# Reading an interface one substitution at a time: a minibinder against a PadR family transcriptional regulator

The target is a PadR family transcriptional regulator from Archaea.

Target sequence: MWSFRFAMHRKRGLRMMIMSLLSSSPKNGVELMDGIEAMTRGWWRPSPGSIYPLLKSLKQEGLVKPRDDGRYELTGKARVEIEVAFGPSMRAPKNLEGMTDEVESFVTYVEELAASNRPELGPSADRIRSLAQRLQSAVEGPSS

Starting binder sequence: DYELMDELFNSMYELIKDNPIAQIYHKLYQKAKEEYLKSKGSEKEKEAYEILLSVFIAFLFFFLRNLPKDVEPSESFKKLFRKAAKELMEN

Predicted complex (target, then binder):
Amino acid sequence: MWSFRFAMHRKRGLRMMIMSLLSSSPKNGVELMDGIEAMTRGWWRPSPGSIYPLLKSLKQEGLVKPRDDGRYELTGKARVEIEVAFGPSMRAPKNLEGMTDEVESFVTYVEELAASNRPELGPSADRIRSLAQRLQSAVEGPSS
Amino acid sequence: DYELMDELFNSMYELIKDNPIAQIYHKLYQKAKEEYLKSKGSEKEKEAYEILLSVFIAFLFFFLRNLPKDVEPSESFKKLFRKAAKELMEN
């Protein structure tokens, strides 16, 4: 089942904040209000009148379920829908590992061109060489 | 509503505008804003607003995660933020 339209719900921003917080760990309503206040650096704390009706709505939609300890946790349906709605652009900023993976993909592409269509490299060869030298220098550190 | 959202968007952007990703959000927001303003009074208005709101919310999350900790927004910004959050997210 796909085609769910998260973005069309009223209070979509608050719904997304609740689901984001629950994706890391189960939380009760007070913990959610605390978490949203922390996310906004103390500038805003949503009211119980906003949080608890949304939790009820999310439960009725099958996106959260209560635990015996009074906390809510995301369902499998919600985790799939978060990945679709948030996508890669909503992930944390890329770390060095992820950026290195992207560079590896680029290097693979350059290697394929060199093997199958080398003339297409010509216009970029000096620039690519310069970039490789800069990366090597950065990894080796400053002299002195 | 739109006017409050637009005011908050611009205020947030001014605090983070040297960030290249923030600049991308700014372009996306301006495009969605143009489409919304053109759609007013038509049957497309609701959909155009929802698209604009989607871009705004995405930028809001980005802003909250990426505003440098050593940047202290003004008290007038914080009041605007609180008002907009109550109007746009609690209602």
């Amino acid at each position: 089942m796909w085609s769910f339209r998260f973005a069309m719900h009223r209070k979509r921003g608050l719904r997304m904040m609740i689901m984001s917080l629950l994706s890391s760990s189960p939380k009760n309503g007070v913990e959610l209000m605390d978490g949203i206040e922390a996310m906004t650096r103390g500038w805003w704390r949503p009211s119980p009148g906003s949080i608890y009706p949304l939790l009820k709505s999310l439960k009725q939609e099958g996106l959260v379920k209560p635990r015996d300890d009074g906390r809510y946790e995301l369902t499998g349906k919600a985790r799939v829908e978060i990945e679709v709605a948030f996508g890669p652009s909503m992930r944390a900023p890329k770390n060095l590992e992820g950026m290195t993976d992207e560079v590896e993909s680029f290097v693979t592409y350059v290697e394929e061109l060199a093997a199958s269509n080398r003339p297409e490299l010509g216009p970029s060869a000096d620039r690519i060489r310069s970039l490789a030298q800069r990366l090597q220098s950065a990894v080796e550190g400053p002299s002195s | 509503d739109y006017e409050l959202m637009d005011e908050l968007f611009n205020s947030m952007y001014e605090l983070i505008k040297d960030n290249p990703i923030a600049q991308i959000y700014h372009k996306l927001y301006q495009k969605a804003k143009e489409e919304y303003l053109k759609s007013k009074g038509s049957e497309k208005e609701k959909e155009a607003y929802e698209i604009l709101l989607s871009v705004f919310i995405a930028f809001l999350f980005f802003f909250l995660r990426n505003l440098p900790k050593d940047v202290e927004p003004s008290e007038s910004f914080k009041k605007l933020f609180r008002k907009a959050a109550k109007e746009l997210m609690e209602n």

Every structure and every binding effect described here was computed by a model; none was measured.

## 1. I57L/M89V

The first step changed two nonpolar residues of the binder. I57, on helix 3, packed against the target's R12, G13 and M16. M89, near the end of helix 4, packed against the target's G13, M17 and W44.

With I57L/M89V, the association of this binder with the target was predicted to deteriorate, so the starting design remained the incumbent. L57 kept only G13, while V89 held G13 and W44 and exchanged M17 for L14. Other binder residues picked up contacts, including L64 on the target's M39. Valine is smaller than methionine, and less buried surface at position 89 may be part of the cost, but the pair was not separated.

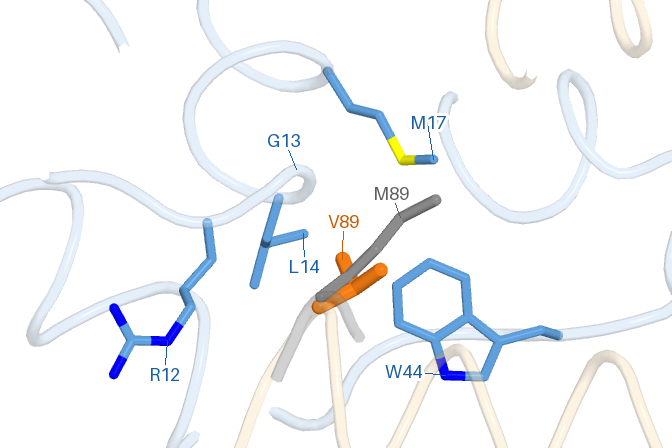
Close-up of M89V, with the old side chain in gray, the new one in orange and the target's R12, G13, L14, M17 and W44 in blue. Only one of the repeated predictions is pictured each time, with dashes for its possible hydrogen bonds; the text goes by what most predictions agree on, which may be fewer bonds.

## 2. L53F/E90L

L53, on the binder's helix 3, sat at the edge of the target's R12 with little real contact. E90, at the end of helix 4, was much busier: its side chain hydrogen-bonded to the target's W44, S47 and S50, and packed on W44, P46 and S50.

Following L53F/E90L, the complex with the target was predicted to be less stable, and the incumbent stayed. F53 made only faint contact with K11 and R12. L90 packed on L14 and W44 but had no hydrogen bonds, and the binder settled in a shifted position, with M89 losing M17 and W44. A likely reason is that leucine cannot replace the polar contacts of glutamate.

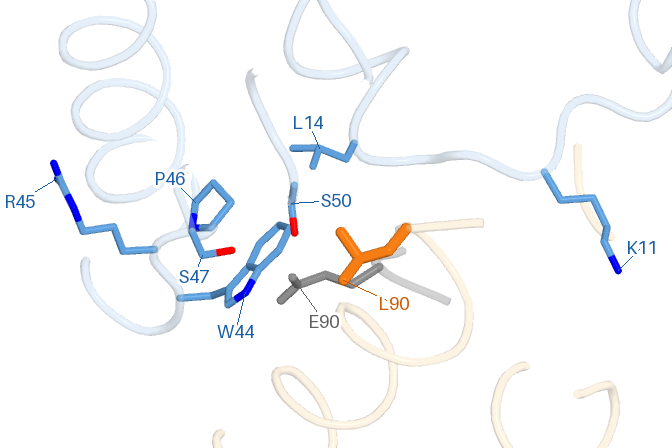
Close-up of E90L, with the target's K11, L14, W44, R45, P46, S47 and S50.

## 3. L60E/K69R

L60, on helix 3 of the binder, lay close to the target's M17 without packing firmly. K69, in the loop between helices 3 and 4, hydrogen-bonded to the target's R41 through its backbone.

The L60E/K69R substitution was predicted to reduce affinity for the target, and it was not kept. E60 had no lasting contact. R69 lost the backbone hydrogen bond and placed its positive charge near that of R41. Two more backbone hydrogen bonds disappeared, from the binder's V71 to R41 and from its N91 to the target's R10. A charged side chain beside nonpolar M17 is a plausible part of the penalty, though lysine was already positive at 69, so charge alone does not explain that half.

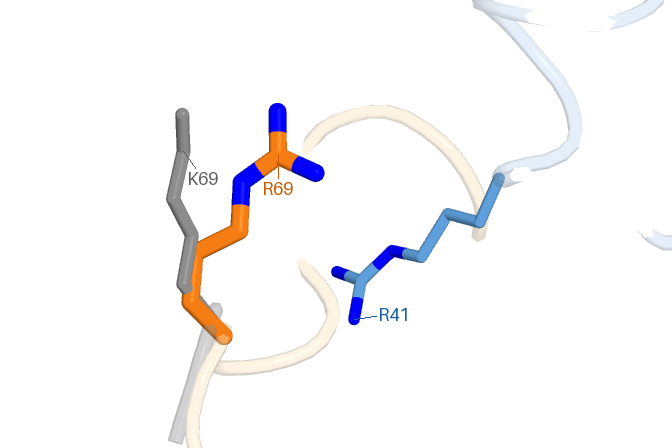
Close-up of K69R, with the target's R41.

## 4. L67D/P73L

Both residues belong to the binder's loop between helices 3 and 4, and both packed on the same target residue, W43.

With L67D/P73L, the association of this binder with the target was predicted to deteriorate sharply. The incumbent was unchanged. The model could not place the altered complex reliably, so no new contacts can be read from it. Putting a charged aspartate where a nonpolar side chain had met an aromatic ring probably hurt, but the share due to P73L is unknown.

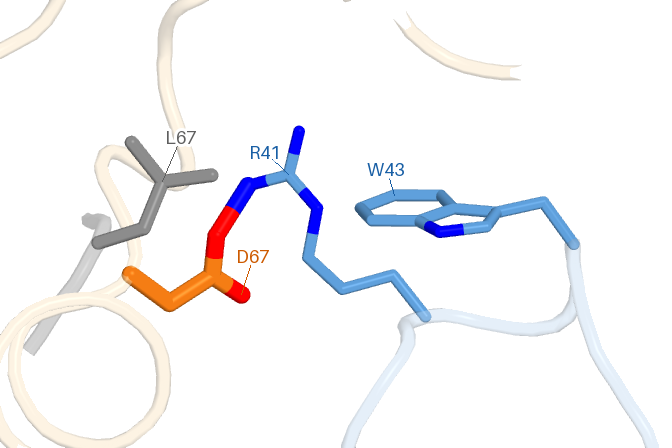
Close-up of L67D, with the target's R41 and W43.

## 5. L64I/E90M

L64, on the binder's helix 3, packed on the target's T40. E90 was as before, hydrogen-bonded to W44, S47 and S50 and packed around them.

Following L64I/E90M, the complex with the target was predicted to be much less stable, and the incumbent held its place. I64 moved its contact from T40 to M39. M90 packed on L14, W44 and S50 without any hydrogen bond. Elsewhere, the binder's F81 lost W43, M89 lost W44, and N91 lost its backbone hydrogen bond to R10. As with leucine, a nonpolar side chain at 90 could not supply the lost polar contacts, which may account for some of the drop.

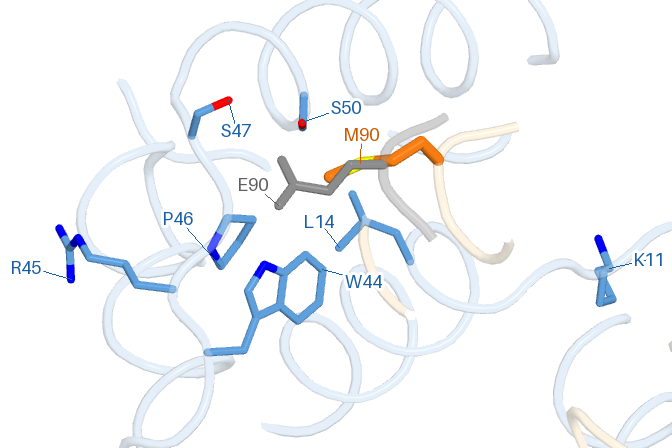
Close-up of E90M, with the target's K11, L14, W44, R45, P46, S47 and S50.

## 6. I57V/F63K

Here two helix 3 residues of the binder changed together. I57 packed on the target's R12, G13 and M16, and F63 packed on the target's W43.

The I57V/F63K substitution was predicted to reduce affinity for the target severely, and the incumbent remained. The model found no dependable placement for this variant, so its contacts are unknown. One likely factor is the exchange of an aromatic side chain for a charged one opposite W43, but the smaller V57 may also have contributed.

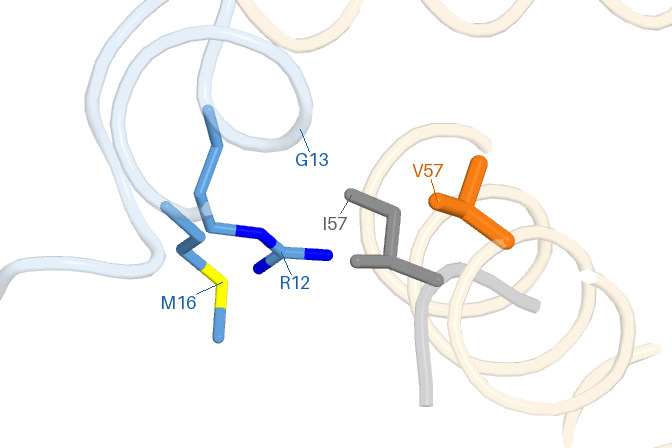
Close-up of I57V, with the variant laid onto the earlier design's pose and the target's R12, G13 and M16 shown.

## 7. E50N/M89W

E50, toward the start of the binder's helix 3, packed on the target's M8. M89 packed on G13, M17 and W44.

With E50N/M89W, the association of this binder with the target was predicted to hold at about the same level, so neither substitution was carried forward. N50 formed a hydrogen bond to R12. W89 touched the same three target residues as methionine had, R82 of the binder added packing on W43, and E90 lost its packing on P46. With the same partners at 89 and small exchanges elsewhere, a near-even result is unsurprising.

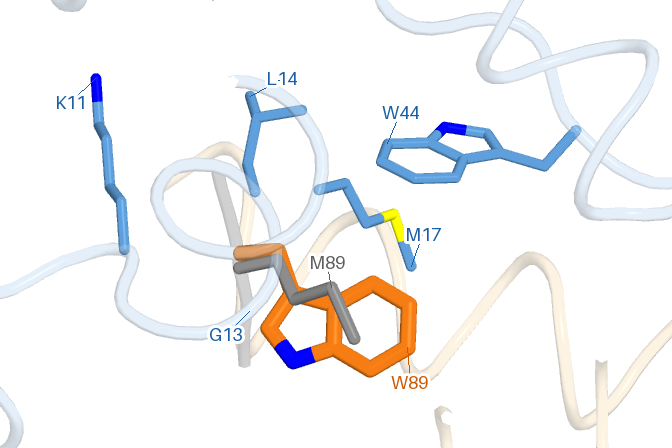
Close-up of M89W, with the old binder laid onto the new pose and the target's K11, G13, L14, M17 and W44 shown.

## 8. E50N/L53E

This step paired E50N with a different partner. E50 packed on the target's M8, and L53, one helical turn further on, only grazed R12.

Following E50N/L53E, the complex with the target was predicted to be more stable. Both substitutions were carried forward, making this the new incumbent. N50 had only light contact with M8 and R12, whereas E53 now packed on R12. The likely reason is charge: a negative glutamate suits a positive arginine better than leucine does. The contribution of N50 was not isolated.

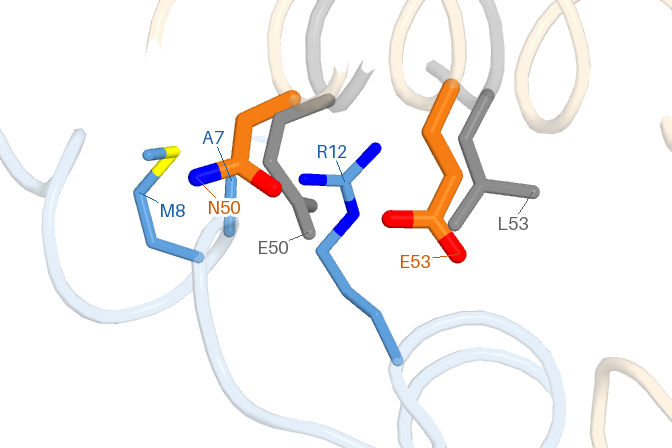
Close-up of E50N and L53E, with the target's A7, M8 and R12.

## 9. V71A/F77L

V71, in the binder's loop, lay near the target's R41 with slight contact in the new incumbent. F77, at the start of helix 4, packed on the target's W43.

The V71A/F77L substitution was predicted to reduce affinity for the target by a large margin, and the incumbent was retained. Neither A71 nor L77 kept a stable contact with the target. Losing an aromatic side chain from the group around W43 is a reasonable explanation, although the smaller alanine may have added to it.

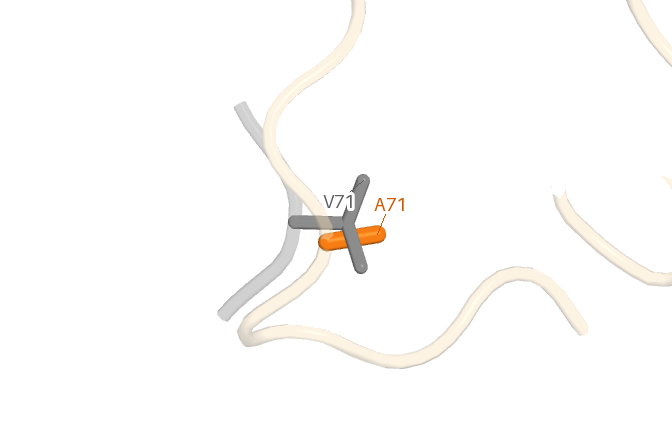
Close-up of V71A, where no target residue is close enough to be drawn.

## 10. S54D/F61M

S54, on the binder's helix 3, hydrogen-bonded to the target's R12. F61, two turns along the same helix, packed on M16, M17 and M90.

With S54D/F61M, the association of this binder with the target was predicted to hold roughly where it was, and the incumbent did not change. D54 formed a salt bridge with R12. M61 packed only on M17, while the binder's A58, L60 and L64 gained packing on M90, M17 and M39 respectively. The new charge pairing may have offset the reduced contact at 61, but the two effects cannot be separated.

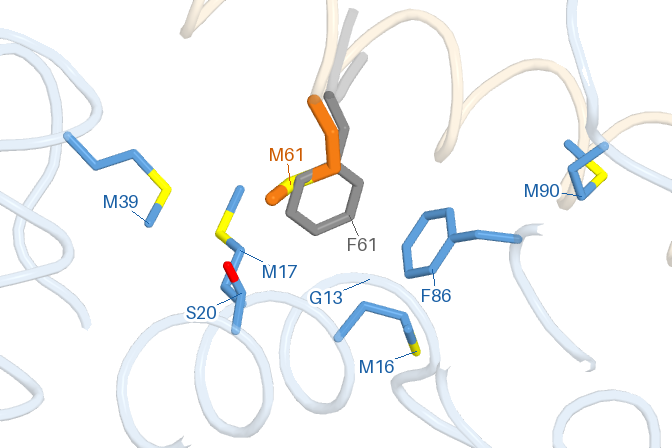
Close-up of F61M, with the target's G13, M16, M17, S20, M39, F86 and M90.

## 11. L60T/F61M

F61M returned with a different partner. L60 lay lightly against the target's M17; F61 packed on M16, M17 and M90.

Following L60T/F61M, the complex with the target was predicted to be less stable, leaving the incumbent in place. T60 still made only slight contact with M17. M61 packed on M17, M39 and F86, and the binder's L64 gained M39. Threonine is smaller and more polar than leucine, which may suit this nonpolar neighborhood less well, but the contacts alone do not settle the matter.

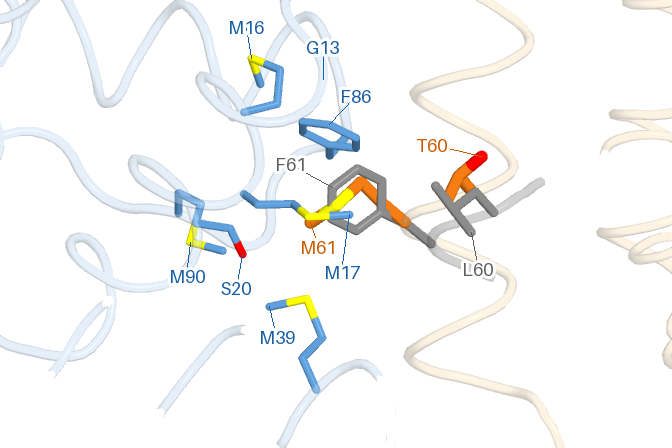
Close-up of F61M and L60T, with the target's G13, M16, M17, S20, M39, F86 and M90.

## 12. F61V/D70E

F61 again packed on the target's M16, M17 and M90. D70, in the binder's loop, had no stable contact with the target.

The F61V/D70E substitution was predicted to reduce affinity for the target greatly, and it was dropped. V61 kept only M90, and E70 remained without a partner. The binder's L60, L64 and R65 gained packing on M17, M39 and P93, evidently without compensating. The contacts point toward the much smaller side chain at 61 as the likelier cause, though D70E was never tried alone.

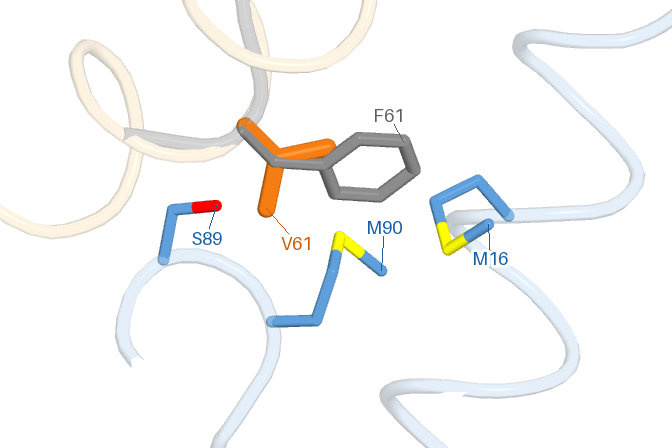
Close-up of F61V, with the old binder laid onto the new pose and the target's M16, S89 and M90 shown.

## 13. L64I/E90Q

L64 packed on the target's T40. E90 still hydrogen-bonded to W44, S47 and S50, and packed on W44, P46 and S50.

With L64I/E90Q, the association of this binder with the target was predicted to deteriorate strongly, so the incumbent stood. I64 packed on M39 instead of T40. Q90 kept hydrogen bonds to W44 and S50 but lost S47 and P46, and the binder's I57 lost R12 and G13. Glutamine is close to glutamate in size but carries no charge, so the negative charge may matter here. L64I could equally have contributed.

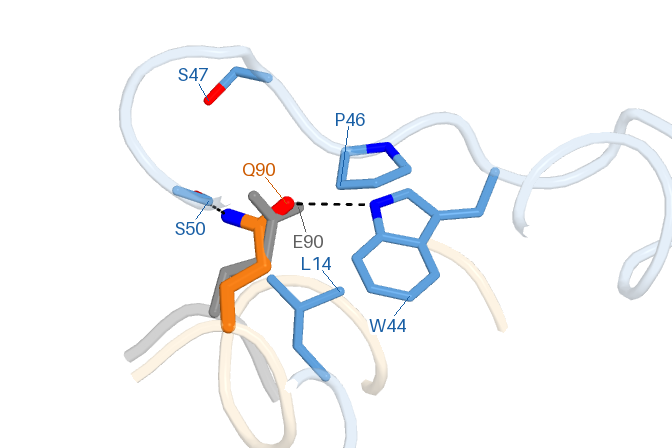
Close-up of E90Q, with the target's L14, W44, P46, S47 and S50.

## 14. L28K/M89W

L28, on the binder's helix 2, had no stable contact with the target. M89 packed on the target's G13, M17 and W44.

Following L28K/M89W, the complex with the target was predicted to be more stable, and both substitutions joined E50N and L53E in a new incumbent. K28 still touched nothing on the target. W89 packed on K11, G13, L14, M17 and W44, and its backbone hydrogen-bonded to that of R10. The binder's N50 gained a hydrogen bond and packing on H9, and F61 reached S20. Tryptophan's larger aromatic surface plausibly helped, but M89W had brought no clear gain in step 7, so the surrounding substitutions may matter too.

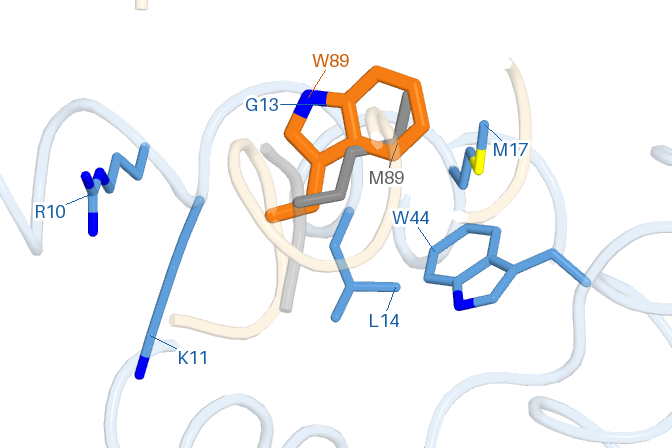
Close-up of M89W, with the target's R10, K11, G13, L14, M17 and W44.

## 15. P73E/E87K

P73, in the binder's loop, packed on the target's W43. E87, on helix 4, had no stable contact.

The P73E/E87K substitution was predicted to reduce affinity for the target, and the incumbent was kept. E73 formed a salt bridge with R41 and a hydrogen bond to W43 while still packing on W43; K87 touched nothing. Meanwhile, N50 lost H9, and the binder's P68 lost its backbone hydrogen bond to R41. The contacts gained at 73 look favorable, so the local picture does not explain the result.

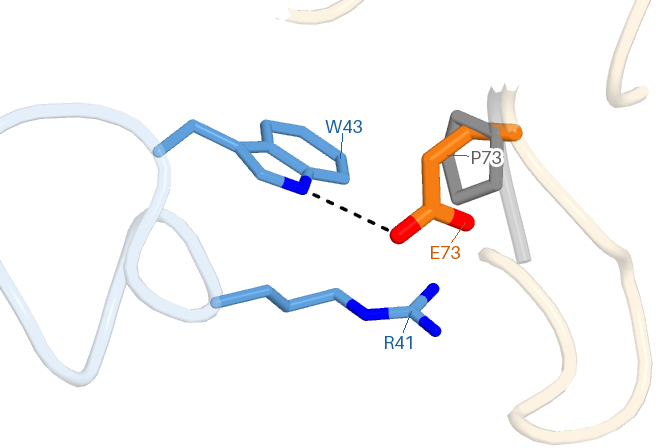
Close-up of P73E, with the old binder laid onto the new pose and the target's R41 and W43 shown.

## 16. L67M/E90M

L67, in the binder's loop, packed on W43 and hydrogen-bonded to R41 through its backbone. E90 kept its hydrogen bonds to W44, S47 and S50.

With L67M/E90M, the association of this binder with the target was predicted to deteriorate markedly, and the incumbent survived. M67 preserved the backbone hydrogen bond and packed on both R41 and W43. M90 packed on W44 and S50 but formed no hydrogen bonds. Since contact at 67 was largely intact, the loss of polar contacts at 90 is the likelier cause, though not a proven one.

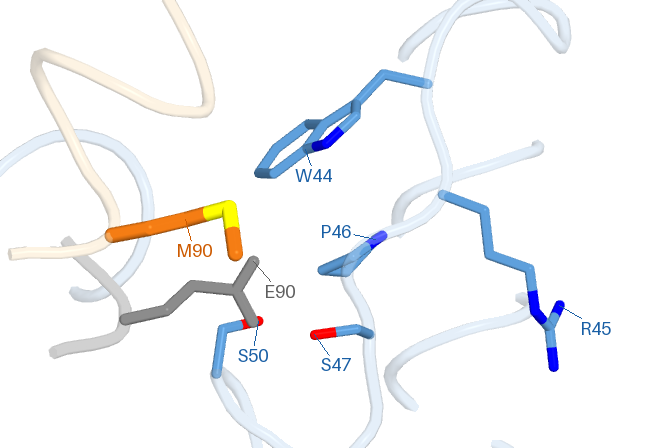
Close-up of E90M, with the target's W44, R45, P46, S47 and S50.

## 17. E53H/I57Q

E53 packed on the target's R12 and formed a salt bridge with it. I57, one turn later on helix 3, packed on R12, G13 and F86.

Following E53H/I57Q, the complex with the target was predicted to be less stable, and the incumbent persisted. H53 still packed on R12 and hydrogen-bonded to it, but the salt bridge was gone. Q57 had only weak contact with R12, G13 and M16. The binder shifted, and N50 lost its contacts with H9 and R12. Losing both a negative charge and a nonpolar side chain probably explains some of this.

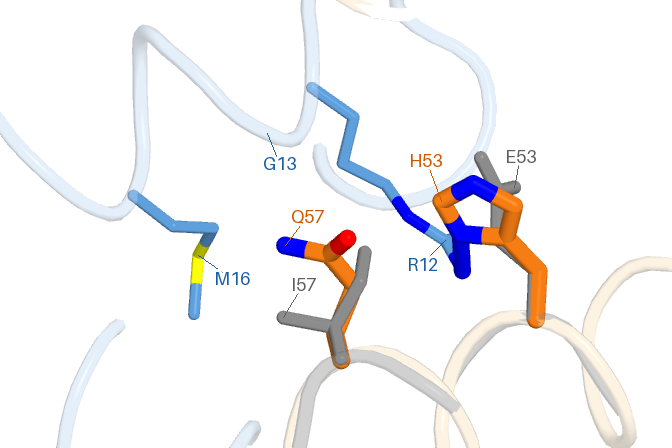
Close-up of I57Q and E53H, with the old binder laid onto the new pose and the target's R12, G13 and M16 shown.

## 18. K69Q/L88T

K69, in the binder's loop, was only loosely in touch with the target's R41. L88, on helix 4, made similarly light contact with R10 and K11.

The K69Q/L88T substitution was predicted to reduce affinity for the target, so the incumbent stayed. Q69 gained a backbone hydrogen bond to R41, T88 kept a trace of contact with K11, and the binder's Y25 packed on A92. N50, however, lost H9. These mixed changes do not clearly explain the outcome.

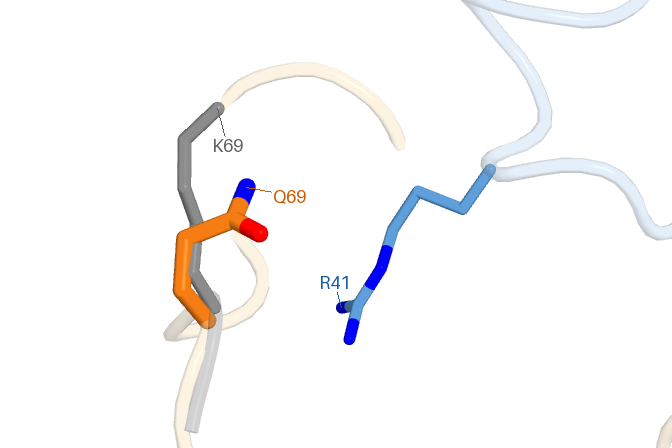
Close-up of K69Q, with the old binder laid onto the new pose and the target's R41 shown.

## 19. E53L/W89F

This step changed two residues introduced earlier. E53 held R12 by packing and a salt bridge. W89 packed on K11, G13, L14, M17 and W44, with a backbone hydrogen bond to R10.

With E53L/W89F, the association of this binder with the target was predicted to deteriorate, and the incumbent was left as it was. L53 barely reached H9 and R12. F89 kept only G13 and W44, and F61 exchanged S20 for F86. Loss of the charge pairing and of aromatic surface both fit the result, but their shares are unknown.

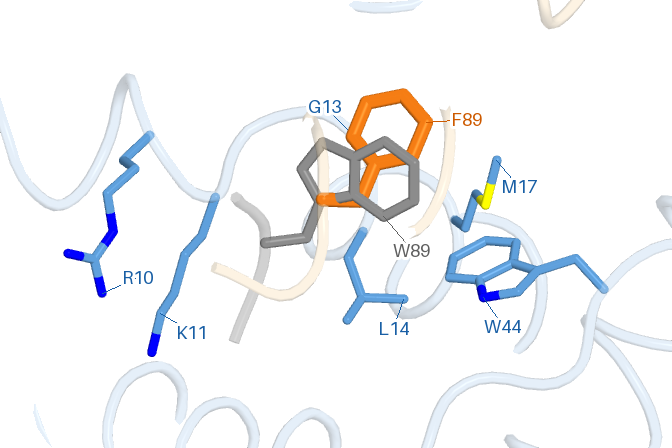
Close-up of W89F, with the target's R10, K11, G13, L14, M17 and W44.

## The final design

The best design overall was the one from step 14, carrying L28K, E50N, L53E and M89W. It was predicted to bind far better than the starting design.

Final binder sequence: DYELMDELFNSMYELIKDNPIAQIYHKKYQKAKEEYLKSKGSEKEKEAYNILESVFIAFLFFFLRNLPKDVEPSESFKKLFRKAAKELWEN

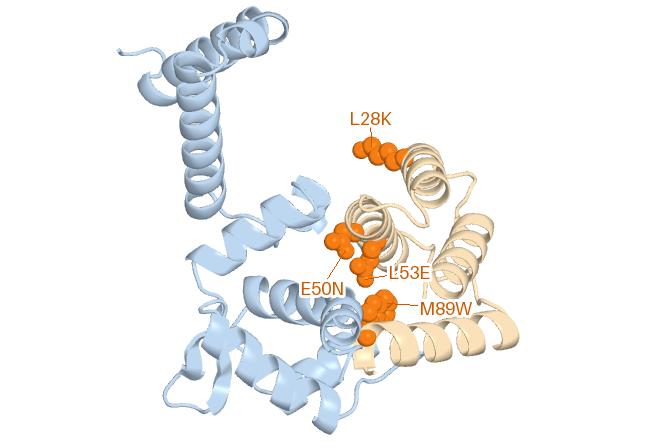
The whole final complex, with the target in pale blue, the binder in pale orange and the side chains that differ from the start as orange spheres.

## What this target wants from a binder

The predictions favor a binder whose two helices and connecting loop each meet a different kind of surface. Near the target's R12, they favor negative or polar side chains: E53 for its charge, S54 for its hydrogen bond, with aspartate at 54 a possible alternative. N50 belongs to the best design, but its own value was never isolated.

Further along helix 3, the predictions favor nonpolar side chains. Isoleucine at 57 outperformed leucine, valine and glutamine, always in paired tests. Phenylalanine at 61 suits the methionine-rich surface; methionine gave mixed results there, and the pair containing valine fared much worse. L60 and L64 are also best left alone, on similarly paired evidence.

Around the target's W43, the favored partners are F63, L67, P73 and F77. Charge at 63 or 67 is a risk, and even a salt bridge from position 73 to R41 came with a worse prediction.

At the end of helix 4, a large aromatic at 89 is favored, most clearly tryptophan alongside the other changes in the final design. Glutamate at 90 deserves the most protection: leucine, methionine and glutamine all appeared in poorer designs, and each lost contact with S47. Because every step changed two residues, these remain well-supported preferences rather than isolated effects.